The target is a thioredoxin-like fold domain-containing protein from Thermocladium.

Target sequence: MSDRWVVTNIRDFMEKATRCGMVFKAVGNPKGSIIIFYDMYCPGCALMETDLGDYFKELRNKGIDIIYVDFPVHKVDMLHAKARVIYKRNPDDFLKLIDSVYGDMINKGNLVKDFDVNDAEAKLELENVKNCKLAAQSIGVKGTPTVVIAKYGRETATAVFGYLGPQEIMDLVTRELF

Starting minibinder sequence: MELSPRFRKAARLELRYLLDELGFDPDDPDAAVRRFRFDMGGVPPDEDFDPDDPLSRAVRAVFVEVVRELRR

In silico complex, binder last:
């Protein structure tokens, strides 16, 4: 059901992802990363974050970097741009934002309409949103959610497109990183 | 196939978005299911899937329900 593949240019992508993505660093010496390609209106992303958000946060205590990469497939480019401004001001506020946006989608059936960020400031981030999506496409990302699981020191990584439940993701993380 | 309550809610939200924001045809559930399988089901847009698999059938049923509710 989920589509899996091997990413063969992971070293180049990791350089781009740390530049374009929103990075939440591991505690201590990092041994790998989980890269989450997300869209602000994606219901699969919402399910994944409400099921696994705390799990991802705990993985940081186990040496795993968490990186969010913009991949808008709905009409959400400006929402992504505003979220990037929020991240740059305070990365933890981005995590709170995502929890709230996706929680409202799942629990209340609501789609966020805007964030309290100046349009002109957010407009500067639109190019970064586009560049993140282009970088993701270069390694075969076609939609959201996509999760790339990369152990540092390897030349390849495992990618998973789609979300049908938490166990598939958790099993892959264990297999690839532990 | 029986969808979990949370998955069903997420599916309803996506199918409403397709109808309300992207102008999908309420009389063409197959188009909506294909887009759903791309958006949530992990089927790349250039790959085929069995439109009668248990997930696709369940999502089609949800689409029909959503359309009926919108027409009330």

Every structure and binding outcome here comes from computation rather than experiment.

The first step is L55M, and predicted binding is unchanged relative to the starting design. Leu55, on the binder's third helix, rests against the target's Met1. Methionine only grazes target Met1 and Leu164, and binder Phe7 loses Leu164, so these contacts seem to count for little. The starting design remains the running best.

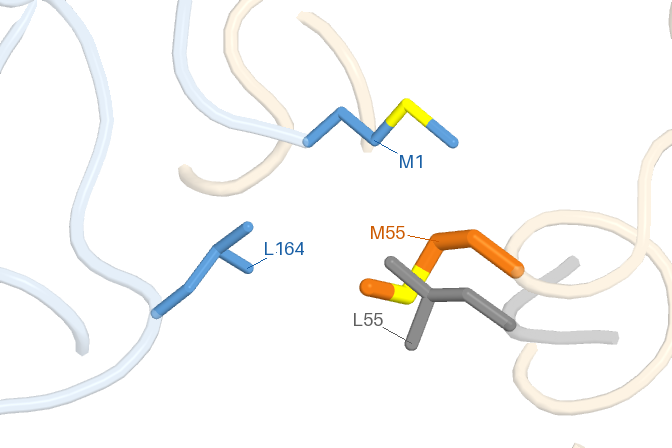
L55M beside target Met1 and Leu164, with the old side chain gray, the new one orange and target residues blue. The close-ups each come from a single predicted structure, whose polar contacts are dashed; the text follows the consensus of the predictions, so the two can differ.

Once Y17W and F24V are made, the modelled interaction is about as in the running best, and neither is kept. Binder Tyr17, on helix 1, lies against target Tyr41 and His74 and hydrogen bonds to the Lys75 backbone; the binder's loop residue Phe24 has no steady partner. Neither replacement is placed reliably, so contacts cannot explain the tie.

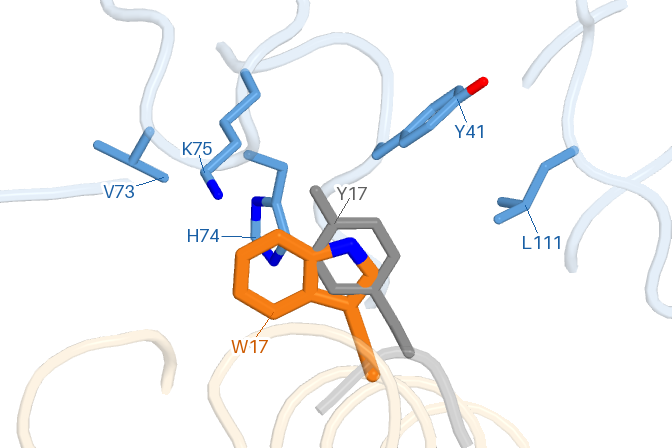
Y17W with target Tyr41, His74 and Lys75.

The L13Y and M40F variant is predicted to bind less tightly than the running best and is dropped. Binder Leu13 sits against target Met105, Gly109 and Leu111, while Met40, on binder helix 2, covers target Pro43. Either ring might crowd its site, but the new geometry is uncertain and the edits cannot be separated.

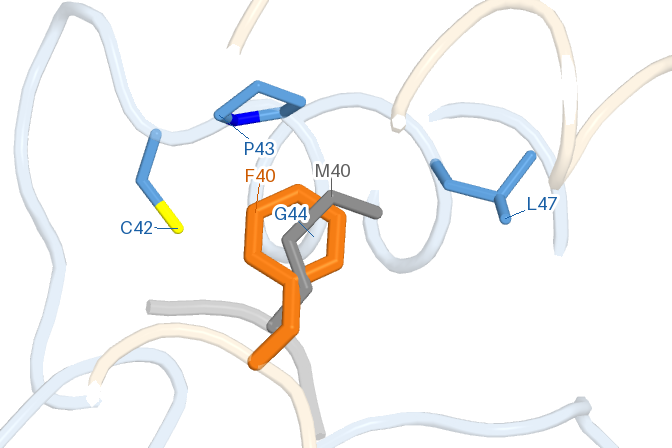
M40F with target Cys42, Pro43, Gly44 and Leu47.

Here M40Q keeps computed binding steady and is not adopted. Glutamine still covers target Pro43 and adds Cys42, and binder Asp39 gains a backbone hydrogen bond with target Thr144. Meanwhile, binder Leu13 and Pro44 lose target Leu111 and Phe161, respectively. The gains and losses plausibly cancel.

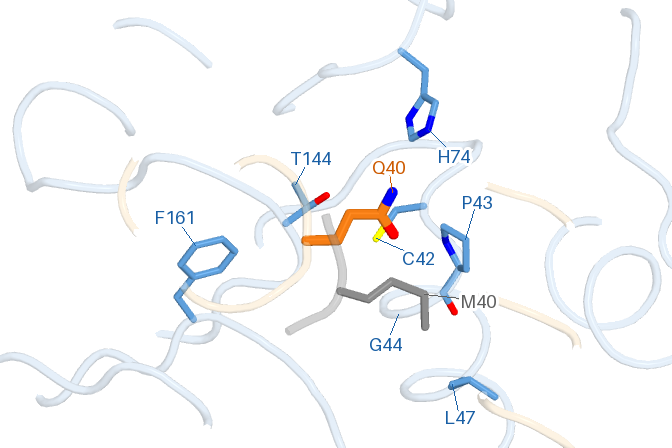
M40Q with target Cys42, Pro43 and Thr144.

For R37N with G42F, the prediction is again little change, so the running best stands. Binder Arg37 only brushes target Met1, and asparagine finds no steady partner. Binder Gly42 skims the target's N-terminus, Phe161 and Gly162. Phenylalanine there reaches target Leu164, but binder Phe7 loses that residue and Pro44 loses target Phe161, apparently an even trade.

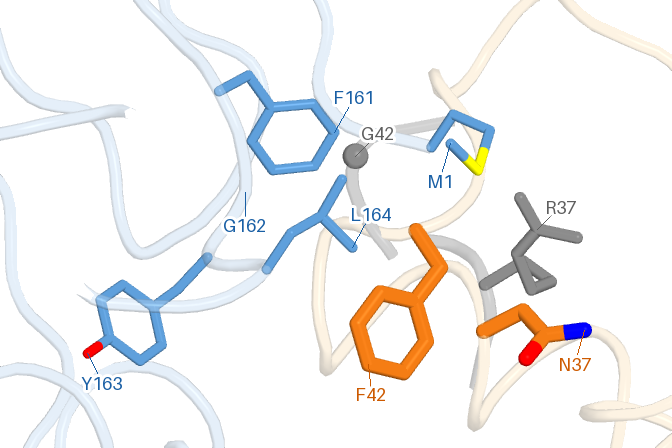
G42F and R37N with target Met1, Phe161 and Leu164.

Once K9G and L13G are made, the predicted interaction is undermined, and both are discarded. They remove the binder lysine that hydrogen bonds to the target's Asn107 backbone and the leucine lying against target Met105, Gly109 and Leu111. No dependable pose emerges, but lost packing and glycine's tendency to loosen helices are likely causes.

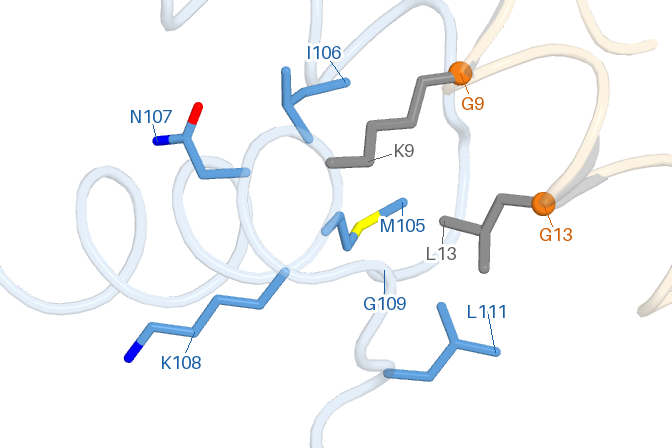
L13G and K9G, laid onto the earlier design's pose, with target Met105, Asn107, Gly109 and Leu111.

The E14S and G41I variant is expected to bind less tightly and is set aside. Binder Glu14 leans on target Pro43 and hydrogen bonds to His74, whereas binder Gly41 scarcely reaches target Met1. Serine may be too short, or branched isoleucine awkward in helix 2; the model is too uncertain to say.

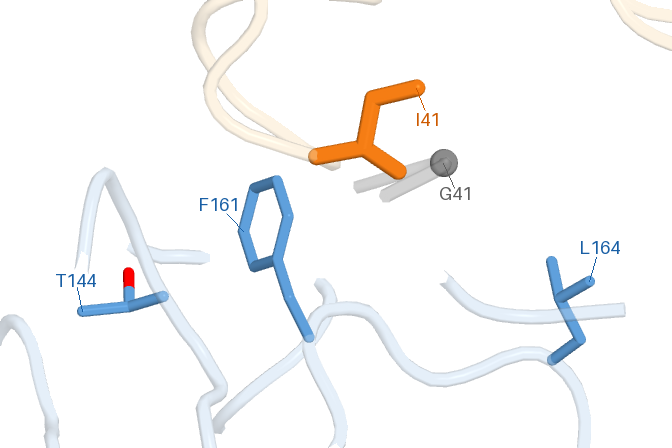
G41I with target Thr144, Phe161 and Leu164.

Here G42N leaves predicted binding level and is not carried forward. The binder's glycine has only glancing contacts with target Met1, Ser2, Asp3, Phe161 and Gly162. Asparagine's placement is unresolved, but together with the phenylalanine result it suggests a tolerant loop position.

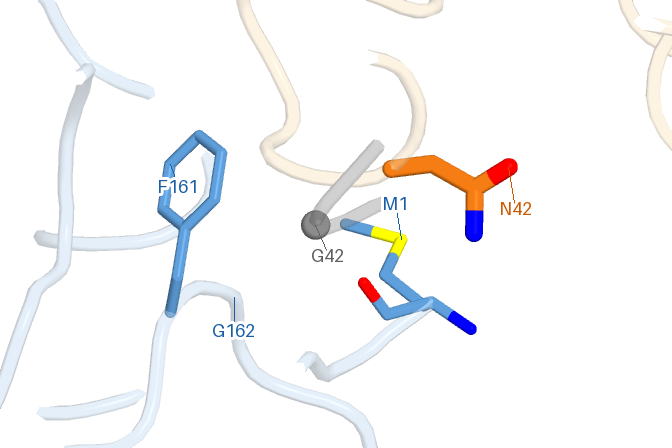
G42N with target Met1, Phe161 and Gly162.

For R6Q, the computed verdict is about the same binding, and the running best stays. Binder Arg6 hydrogen bonds to target Thr50 and forms a salt bridge with Asp51. Glutamine has no reliable pose, but since it is neutral, the charge pair appears dispensable.

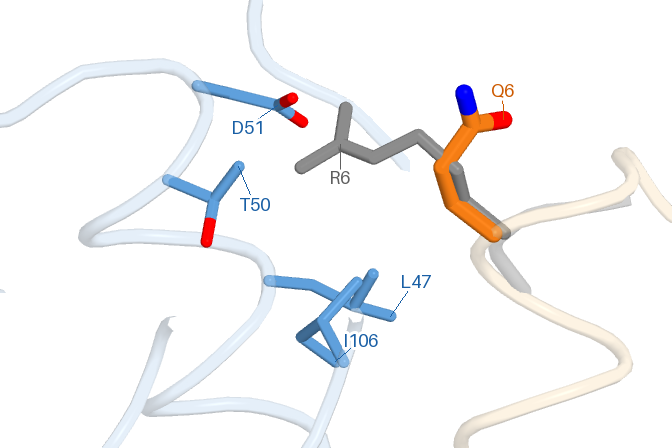
R6Q with target Thr50, Asp51 and Ile106.

With A10D and L55M in place, the modelled interaction is weakened, and the pair is rejected. Binder Ala10 tucks against target Pro43 and Leu47, and binder Leu55 against target Met1. The new contacts are uncertain, but L55M alone is neutral, which points to the aspartate. Burying a carboxylate against nonpolar side chains would be costly.

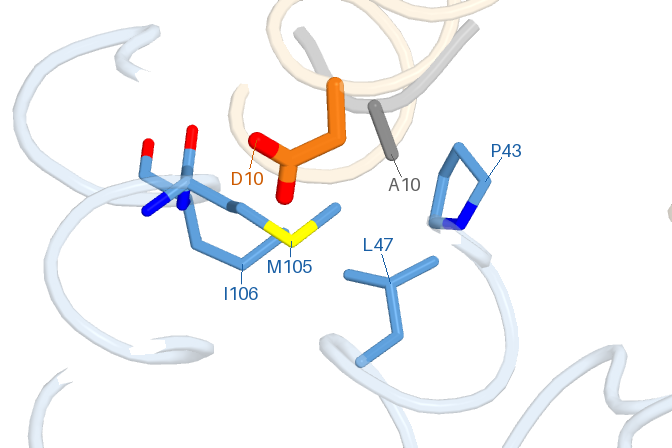
A10D, laid onto the earlier design's pose, with target Pro43 and Leu47.

The Y17Q and P44W variant is predicted to hold the target less tightly and is not kept. It gives up the binder's ring against target Tyr41 and His74, and the loop proline against target Asp3, Lys142 and Phe161. Lost aromatic packing or a bulkier, less constrained loop could be responsible; there is no trustworthy pose to decide.

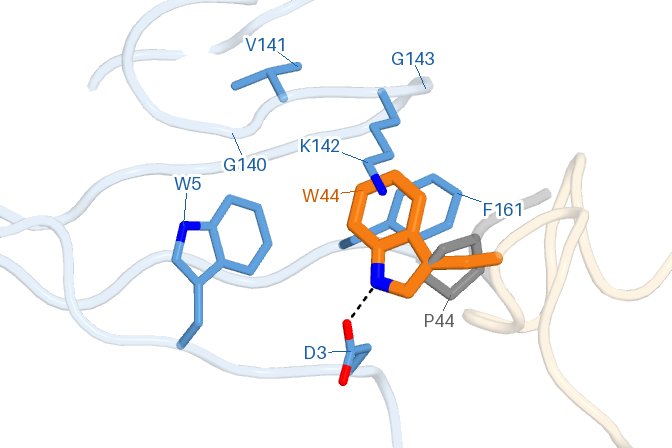
P44W with target Asp3, Lys142 and Phe161.

Here L22Q and M40F raise predicted binding, and the pair enters the running best. Binder position 22 hardly meets target Lys75 before or after. Phe40, however, extends methionine's contact with target Pro43 to Cys42, Val73 and His74. Binder Asp39 gains target Val73 and a backbone hydrogen bond with Thr144, though binder Pro44 loses target Phe161. The ring looks the likelier contributor, although it is not isolated, and this casts suspicion on L13Y in the earlier pairing.

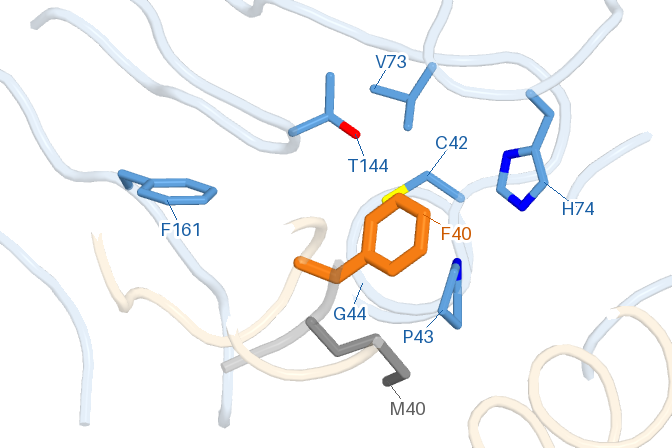
M40F with target Cys42, Pro43, Val73 and His74.

For F7L with F40M, computed binding is weakened relative to the new running best, so both phenylalanines stay. Binder Phe7 lies on target Leu47 and Leu164, and binder Phe40 on the patch around target Pro43. Smaller side chains presumably cover these surfaces less well, though neither is placed with confidence.

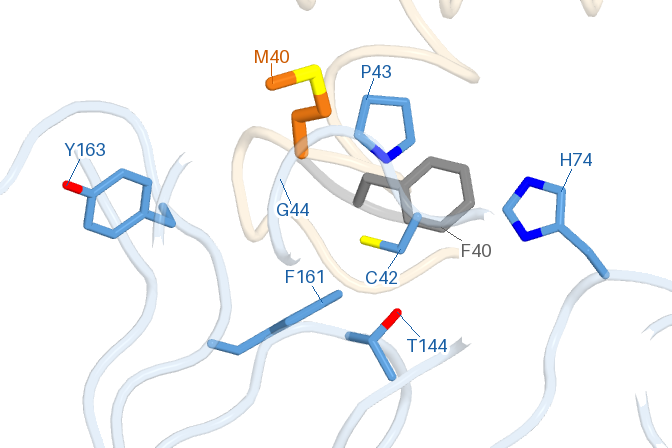
F40M with target Cys42, Pro43 and His74.

Once L15T and F38Q are made, the predicted interaction is severely undermined, and both are dropped. The contacts do not explain it: binder Leu15 has no steady target partner, Phe38 only grazes target Phe161, and the variant's pose is unresolved. Two polar replacements may disturb the binder's own hydrophobic packing.

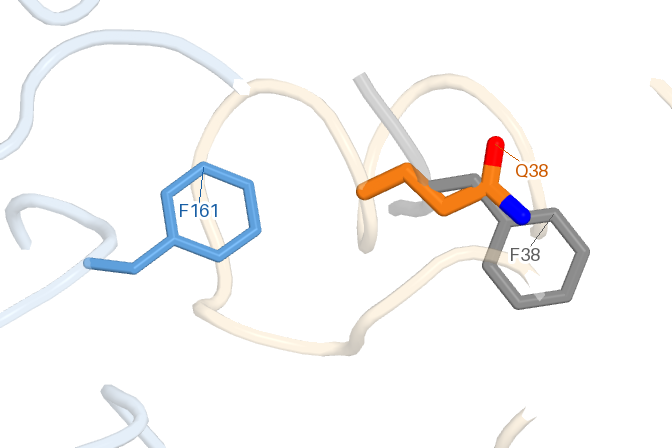
F38Q with target Phe161.

The G41L variant is predicted to bind far more tightly and becomes the running best. Where glycine just brushes target Met1, binder Leu41 makes a backbone hydrogen bond to target Ser2, and the pose shifts. Binder Phe7 trades target Leu164 for Tyr163, binder Leu13 trades target Leu111 for Pro43, and binder Phe38 settles on target Phe161. Binder Glu14 loses its hydrogen bond to target His74. The gain belongs to this single edit and probably works through the reseating; leucine also suits a helix better than glycine or isoleucine.

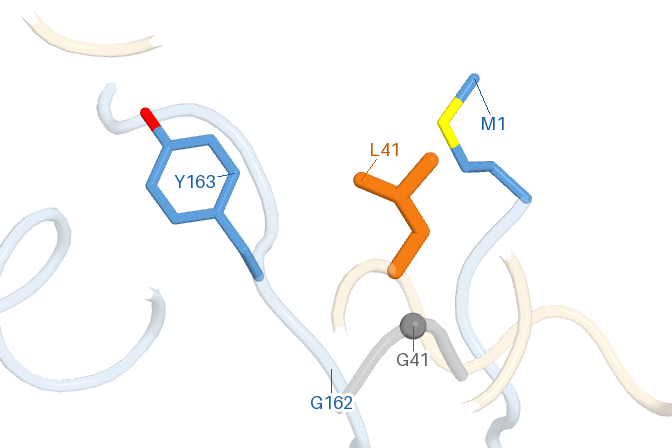
G41L with target Met1, Gly162 and Tyr163.

Here R6K and K9Q raise modelled binding sharply, and both are carried forward. Binder Lys6 keeps arginine's packing against target Thr50 and Ile106 but drops the Thr50 hydrogen bond and Asp51 salt bridge. Binder Gln9 exchanges a hydrogen bond to the target's Asn107 backbone for contact with Ile106 and Gly109. Binder Leu13 and Phe38 gain target Gly109 and Lys142, respectively. Close fit seems to outweigh the lost polar links, though neither edit can be credited alone.

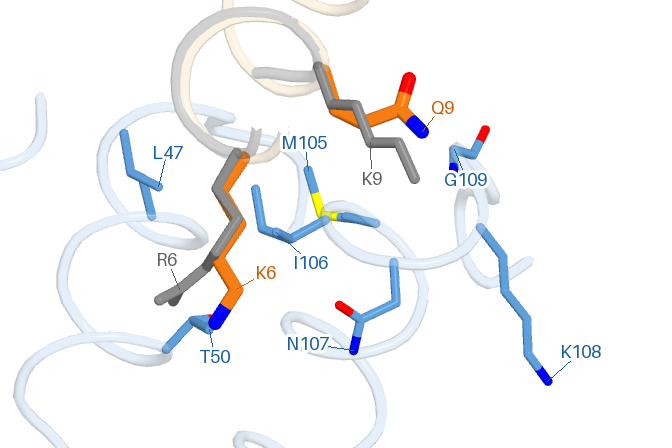
R6K and K9Q with target Thr50, Ile106, Asn107 and Gly109.

For Y17W alone, predicted binding is essentially unchanged, and the running best keeps tyrosine. Binder Tyr17 now rests on target His74; tryptophan retains that contact and adds Val73. The larger ring apparently offers no net benefit.

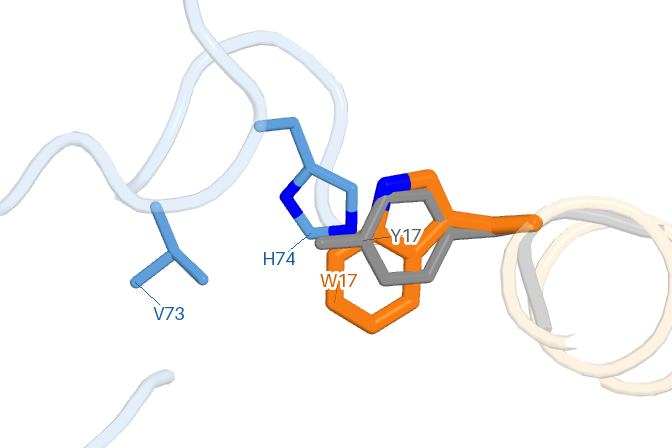
Y17W with target Val73 and His74.

Once F40Q is made, the computed interaction is greatly weakened, and the edit is rejected. Binder Phe40 now spans target Pro43, Gly44, Leu47 and Tyr163, and shares a backbone hydrogen bond with Tyr163. Glutamine keeps only Pro43. Binder Lys6, Phe7 and Leu13 lose target Thr50, Tyr163 and Pro43, respectively, while older contacts with target Asp51, Leu111 and His74 return. The ring probably anchors the shifted pose, which would explain why glutamine is harmless in the starting design yet costly here.

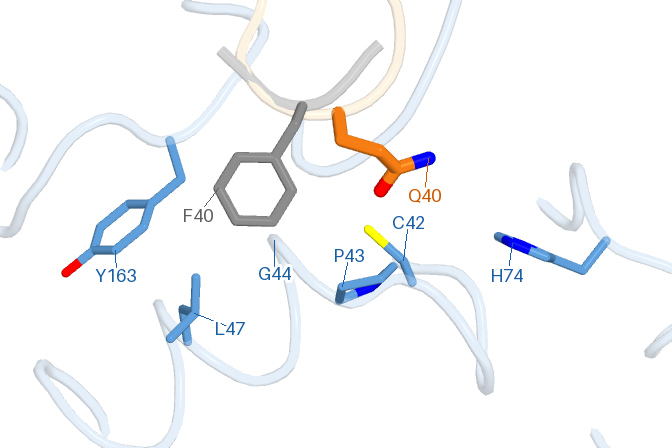
F40Q with target Pro43, Gly44, Leu47 and Tyr163.

The best design overall carries R6K, K9Q, L22Q, M40F and G41L. Its interface is modelled with confidence, and it is predicted to bind far better than the start.

Final sequence: MELSPKFRQAARLELRYLLDEQGFDPDDPDAAVRRFRFDFLGVPPDEDFDPDDPLSRAVRAVFVEVVRELRR

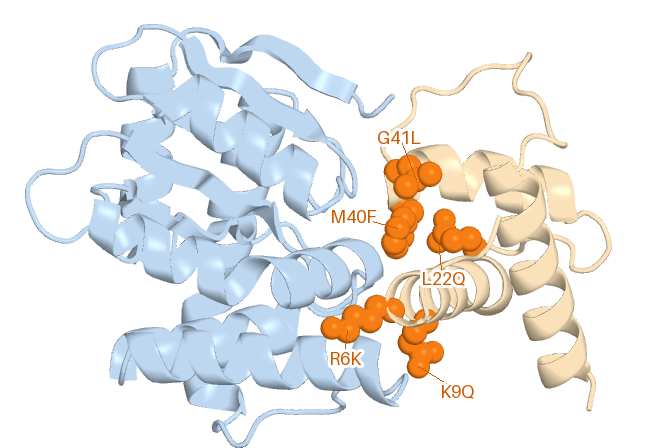
The final complex, with the target pale blue, the binder pale orange and side chains that differ from the start as orange spheres.

The predictions favor a binder that closely covers the target's nonpolar surface at Pro43, Leu47 and Tyr163. That means phenylalanine at binder positions 40 and 7, a small nonpolar residue at 10, and leucine at 13 reaching toward target Met105. Leucine at 41 supports the preferred pose, and lysine at 6 with glutamine at 9 fits around target Ile106. At binder position 17, either tyrosine or tryptophan serves against target His74. Binder Glu14, Leu15 and Phe38 are worth retaining, though the evidence comes from paired edits.

The predictions argue against a charge at binder position 10, glycines at 9 and 13 together, polar residues at 15 and 38 together, probably tyrosine at 13, and losing the ring at 40 once the interface has settled around it. Throughout, they favor snug packing over preserving every salt bridge and side-chain hydrogen bond.